Changes to a nanobody against bacterial arsenate reductase

The target was bacterial arsenate reductase: MTCGKTREFLAQKGITAKTIIDARKERFGAEAALKLTEEVSEVIAAKGKKVVRFNLAKDKPSRDDLLAVLMGPSGNLRAPTLRKGKKLLVGFEPTAYAEVLG

The starting nanobody, numbered sequentially along its chain, was: EVQLVESGGGLVQPGGSLRLSCAASGFTISSYGMSWVRQAPGKGLEWIGRIFLSGSTIYNPSLKSLVTISRDNSKNTLYLQMNSLRAEDTATYYCARESDDFVIEGGILFGLAYWGQGTTVTVSS

Here is the predicted structure of the unmutated complex.
């Protein structure tokens, strides 16, 4: 649904990424997703029309709090997920993307 | 300037082991996600695995039992240990560093911005 739209949005903002071709079945499950949050200071997650924000050092969300916003119904990291500096944007929300990407 | 130099490739017999090295310069290796990627002759790129800033790793499930990624921060060097090598593991092996910004979609990380020249491994009797 959103892959092409996500790439178009990033290209429109002048953000490009090199394609990695054959990671076909590598999915970010709960463990990998949690490890990814250890690389950032803030998690910003789209939840319907709302945005949930965690400042990881101050809010100190539990594992379950993080998984509730990171994981989709299939048990994999929600798509798309954007890393911008020390911020992790989970799910696509145009306002949050525009705010963070600037 | 970011530079990555792979080494350690060569000819090995089936069943053998080999450790590849990736010497990094122009950045601190523990500050970025790093990946190993390979390309067999006439084939596309195949992702092998990623090391996290913490030192934890994830692997391509089809290769998980054959490979181990590690790093030595004091030498600013990334390693790929390969065991029980098979003819199908013949490939050029690249290390790559993530861009500052990247996207994960469909299980694929988009944003490997800096690549080494590669080192060739040939597995043959």
């Amino acid at each position: 649904m959103t892959c092409g739209k996500t790439r178009e949005f990033l290209a429109q903002k002048g953000i490009t990424a090199k394609t990695i071709i054959d990671a076909r079945k590598e999915r970010f499950g709960a463990e990998a997703a949690l490890k990814l949050t250890e690389e950032v200071s803030e998690v910003i997650a789209a939840k319907g029309k709302k945005v949930v924000r965690f400042n990881l050092a101050k809010d100190k969300p539990s594992r379950d709090d993080l998984l509730a916003v990171l994981m989709g119904p299939s048990g994999n990291l929600r798509a798309p997920t954007l890393r911008k500096g020390k911020k992790l944007l989970v799910g696509f929300e145009p306002t949050a993307y525009a705010e963070v990407l600037g | 300037e970011v530079q990555l130099v792979e080494s350690g490739g060569g000819l090995v017999q089936p069943g053998g082991s080999l450790r590849l090295s990736c010497a990094a310069s122009g950045f601190t290796i523990s500050s970025y996600g790093m990946s190993w990627v390979r390309q067999a002759p006439g084939k596309g790129l195949e992702w092998i695995g990623r090391i996290f800033l913490s030192g934890s790793t994830i692997y391509n499930p089809s290769l998980k039992s054959l490979v181990t990624i590690s790093r030595d921060n004091s030498k600013n060097t990334l390693y790929l240990q390969m065991n029980s090598l098979r003819a199908e593991d013949t490939a050029t092996y690249y290390c790559a560093r993530e861009s500052d910004d990247f996207v994960i979609e469909g299980g694929i990380l988009f944003g490997l911005a800096y690549w080494g020249q590669g080192t060739t491994v040939t597995v043959s009797s």

All structures were modelled, and every statement about binding is a prediction drawn from a computed interface rather than a measurement.

The first candidate combined D101K, F102W and G106H in the binder's CDR3. D101 had formed a salt bridge with target K84, F102 had lain against target R83, and G106 had no stable partner. Computed binding was essentially unchanged, so the starting design remained the current lead. K101 traded the salt bridge for contacts with target K13, I15 and L101, while W102 reached target L36. Gains and losses may have cancelled.

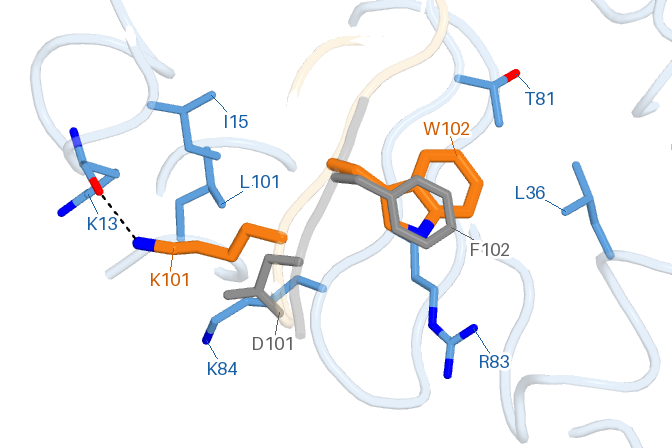
D101K and F102W near target K13, L36, R83 and K84, with old side chains gray, new ones orange and target residues blue. The close-ups each come from a single predicted structure, whose polar contacts are dashed; the discussion ignores those that don't recur across predictions.

Next came G107A, L109F and L112Y, also in CDR3. G107 had grazed target E26 and R27, and neither leucine had a steady contact. The predicted effect was positive, and this became the current lead. A107 rested on target K25, F109 brushed target T19 and I20, and Y112 found no lasting partner. These light contacts did not reveal which change mattered.

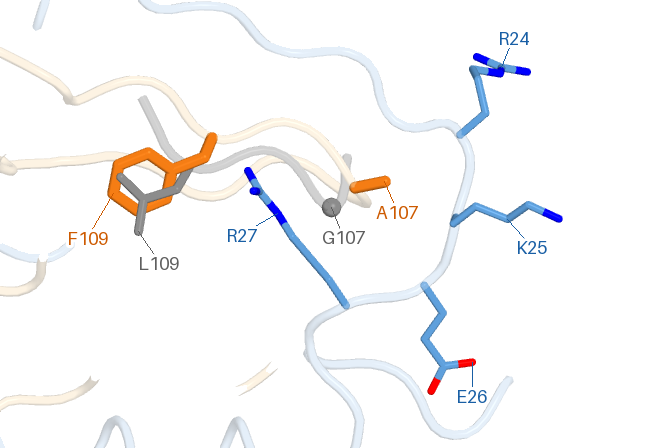
G107A and L109F, shown with target R24, K25, E26 and R27.

L53N changed a CDR2 leucine that leaned on target E39 and hydrogen-bonded to it through the backbone. It was expected to reduce affinity and was dropped. N53 kept both interactions, so the contacts left the decline unexplained.

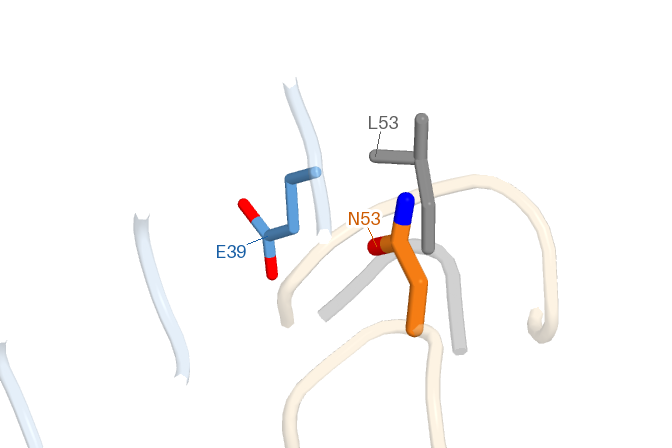
L53N beside target E39.

E105L replaced a CDR3 glutamate lying against target C3 and P80. The change was predicted to be harmless but was not adopted. L105 touched target T6 and P80, suggesting that this site had little need of a charge.

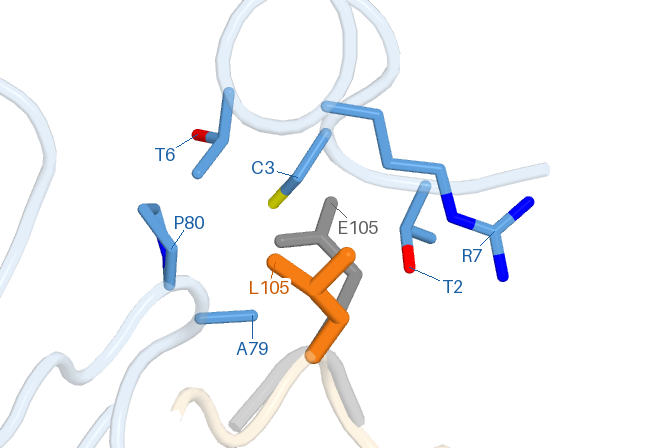
E105L among target C3, T6 and P80.

In CDR2, S56R replaced a serine that touched and hydrogen-bonded to target K35. Computed binding went down, and serine stayed. R56 put a positive charge beside that lysine and lost the hydrogen bond, which probably outweighed new contacts elsewhere with target T19 and I21.

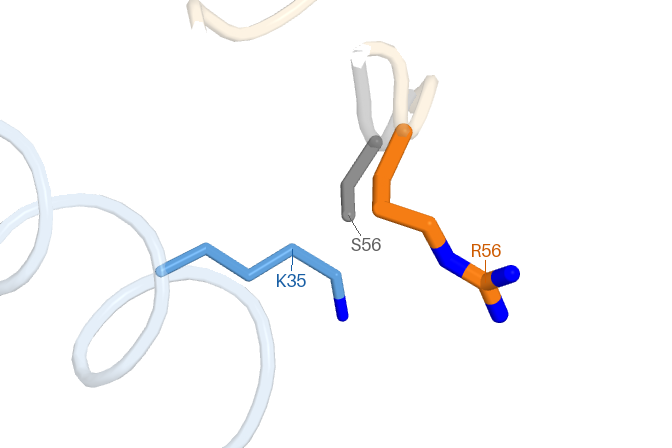
S56R next to target K35.

R50K altered the CDR2 arginine that formed a salt bridge with target E39 while sitting near target R83. This was predicted to be harmful, and the current lead stood. K50 only skimmed target L36 and E39, so a positive charge alone seemed insufficient.

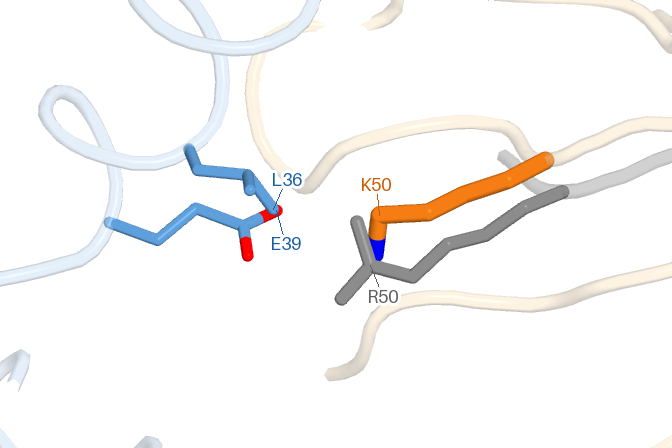
R50K with target L36 and E39.

F102W was then tried alone. The binder's phenylalanine had contacted target L36 and R83, pairing backbones with the latter. The change was expected to enhance affinity and was carried forward. W102 preserved those interactions and extended to target T81 and L88. Its larger ring probably covered this partly hydrophobic patch more fully, a benefit that the other changes in the first candidate may have masked.

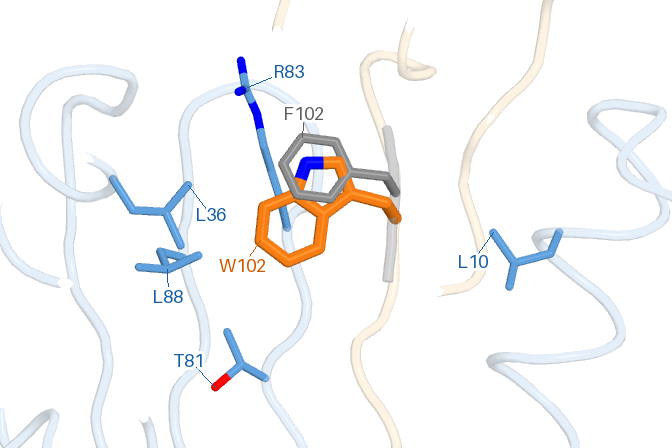
F102W amid target L36, T81, R83 and L88.

The next candidate joined R50N in CDR2 with V103N and A107V in CDR3. R50 had paired with target E39, V103 had nestled against target T6 and L82, and A107 had touched target R24. Computed binding fell sharply, and the set was discarded. The model gave no reliable placement for the binder. Removing the arginine's charge and making a hydrophobic contact polar were both plausible causes, but neither was isolated.

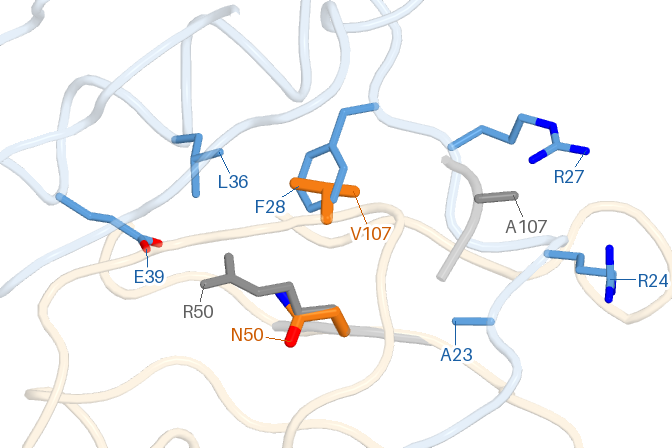
A107V and R50N overlaid on the earlier design's pose, with target R24, L36 and E39.

R50K was revisited on the current lead, now carrying W102, where R50 still bridged to target E39. The predicted effect was strongly negative, so arginine was retained. This time K50 kept the salt bridge, but binder F52 lost contact with target F28 and A32, and binder Y112 with target I21. Arginine's broad, flat guanidinium group may have helped position the surrounding interface.

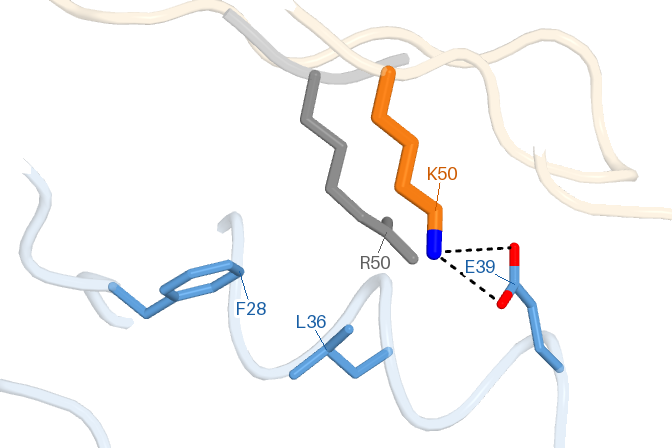
R50K near target F28, L36 and E39.

A107E put an acid where the CDR3 alanine had rested on target R24. Computed binding held about level, and the current lead was kept. E107 made only glancing contact with target D22, A23 and R24. With no salt bridge formed, the added charge apparently had little to offer.

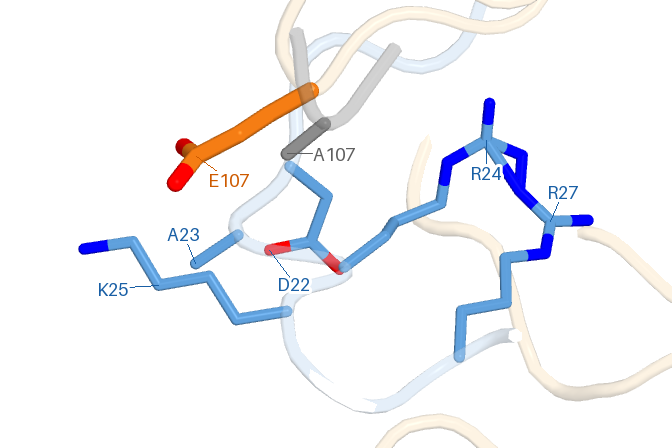
A107E alongside target D22, A23 and R24.

I104D, A107G and F110S followed, all in CDR3. I104 had lain against target F28 and paired backbones with target T81, while A107 had touched target R24 and F110 target L10. Together they were predicted to be helpful, and the candidate became the current lead. D104 kept the isoleucine's contacts and added a salt bridge to target R27, which binder W47 and I58 now also touched. G107 formed a backbone hydrogen bond with target A23, and S110 merely grazed target T19 and I20. The charge pair and a better-seated loop were likely contributors, though no single change could be credited.

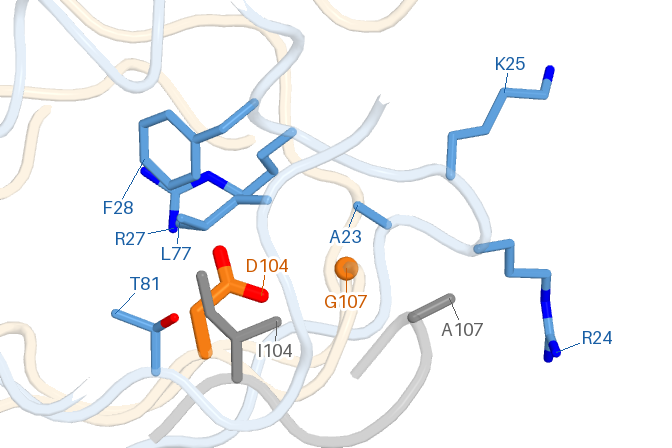
I104D and A107G with target A23, R27, F28 and T81.

R50H replaced the CDR2 arginine, still paired with target E39 and now close to target R27. It was expected to reduce affinity greatly and was rejected. No dependable pose emerged. Histidine, shorter and mostly uncharged, probably supplied neither the reach nor the charge of arginine.

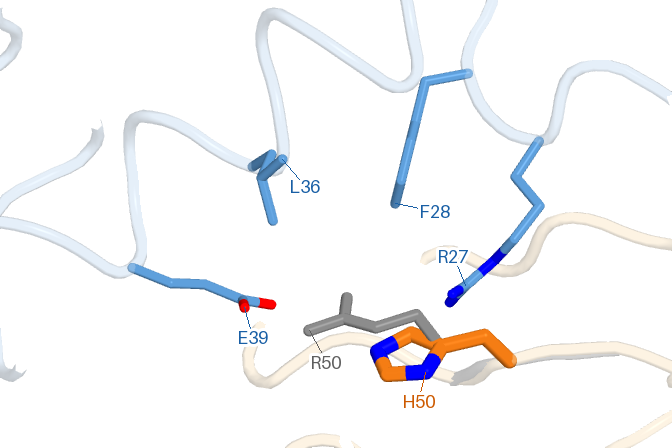
R50H overlaid on the earlier design's pose, near target R27, F28, L36 and E39.

Another CDR3 candidate carried D101A, W102F and S110F. D101 had contacted target K84 and G85, W102 had covered target L36, T81, R83 and L88, and S110 had brushed target T19 and I20. The combination was predicted to be very harmful and was not kept. The binder shifted, with F102 moving to target T6, R7, L10, P80 and L82, and A101 taking over the backbone bond to target R83. The loop appeared to have slipped along the target strand.

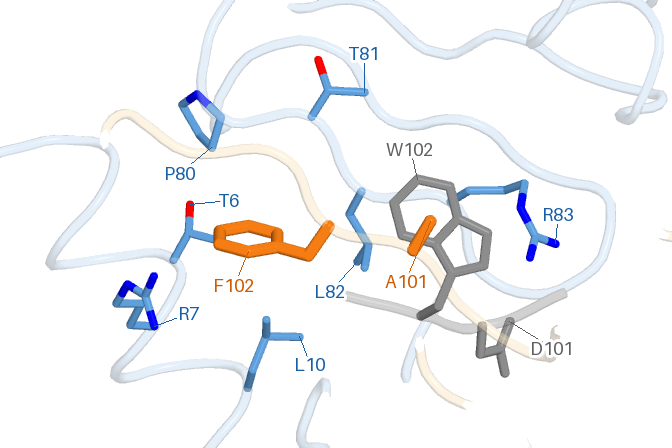
W102F and D101A, with the old binder overlaid on the new pose, near target T6, L10, L82 and R83.

L53I and S54I in CDR2 were tested with G106T in CDR3. L53 had engaged target E39, S54 had lightly touched target K35 and E38, and G106 had skirted target K25, E26 and A79. Computed binding went far down, leaving the current lead in place. I53 kept the leucine's contacts and I54 pressed against target K35 and E38, but the pose moved and binder R50 lost its salt bridge. The beta-branched side chains may have fitted the original loop shapes poorly.

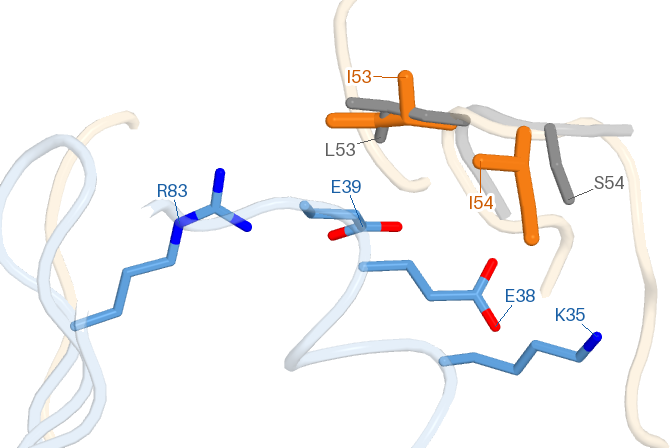
L53I and S54I, with the old binder overlaid on the new pose, beside target K35, E38 and E39.

W102F alone shrank the CDR3 ring that sat on target L36, T81, R83 and L88. The predicted effect was markedly negative, and tryptophan stayed. In a shifted pose, F102 lay against target T6, R7 and P80 and no longer bonded to the backbone of target R83. This suggested that tryptophan anchored the loop's alignment.

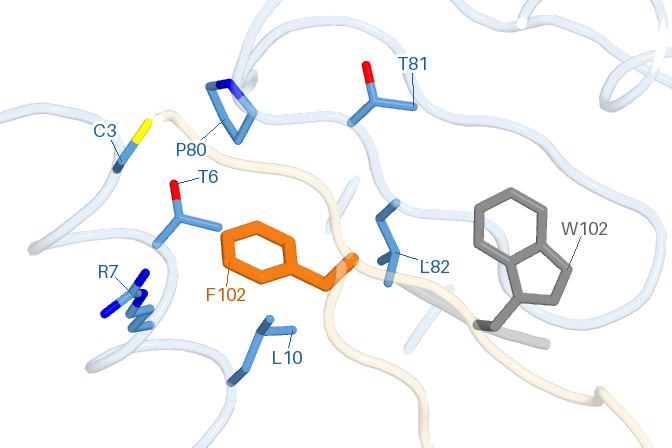
W102F, with the old binder overlaid on the new pose, near target T6, R7 and P80.

G107S added a side chain to the CDR3 glycine whose backbone bonded to target A23. It was expected to reduce affinity substantially and was set aside. The pose changed, and S107 touched target R24 without that bond. Glycine's flexibility may have suited this version of the loop, although earlier versions had tolerated alanine and glutamate.

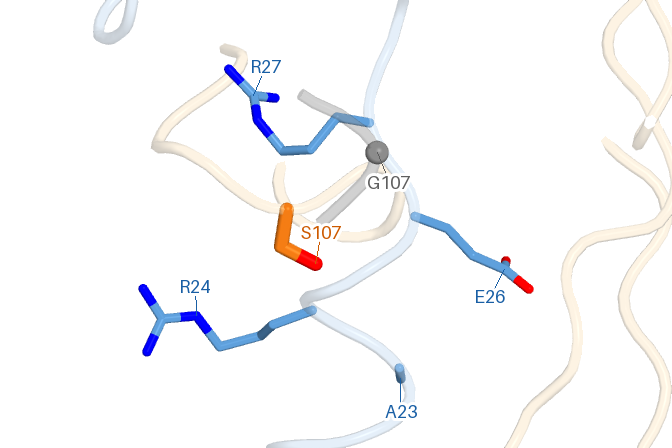
G107S, with the old binder overlaid on the new pose, beside target A23 and R24.

The best design overall came from the I104D, A107G and F110S candidate, and its predicted binding was far better than that of the starting nanobody. It carried F102W, I104D, L109F, F110S and L112Y, with position 107 back at glycine.

Its sequence was: EVQLVESGGGLVQPGGSLRLSCAASGFTISSYGMSWVRQAPGKGLEWIGRIFLSGSTIYNPSLKSLVTISRDNSKNTLYLQMNSLRAEDTATYYCARESDDWVDEGGIFSGYAYWGQGTTVTVSS

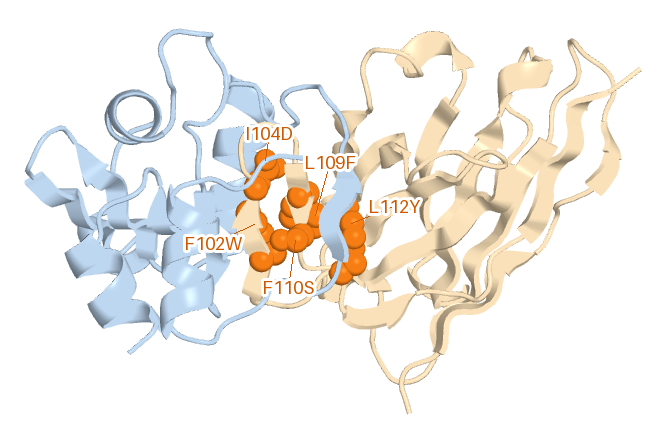
The whole final complex, with the target pale blue, the binder pale orange and side chains that differ from the start as orange spheres.

Against this target, the predictions favored a CDR3 whose backbone paired with target T81, R83 and G85, and with target I21 and A23. Tryptophan at binder position 102 was the best-supported improvement, having been tested alone in both directions. Aspartate at 104, facing target R27, was favored only as part of a group, and glycine was preferred to serine at 107 in the final loop. Nonpolar contacts completed the modelled interface, though they were not tested singly: binder V103 on target T6, L10 and L82, binder F52 on target F28, A32 and L36, and binder V37, L45, Y112 and W115 around target I21.

In CDR2, the predictions favored arginine at 50 and leucine at 53, both facing target E39, and a small polar serine at 56. They argued against replacing binder R50 even with lysine, placing a positive charge beside target K35, shrinking the ring at binder position 102, or introducing beta-branched residues together at binder positions 53, 54 and 106.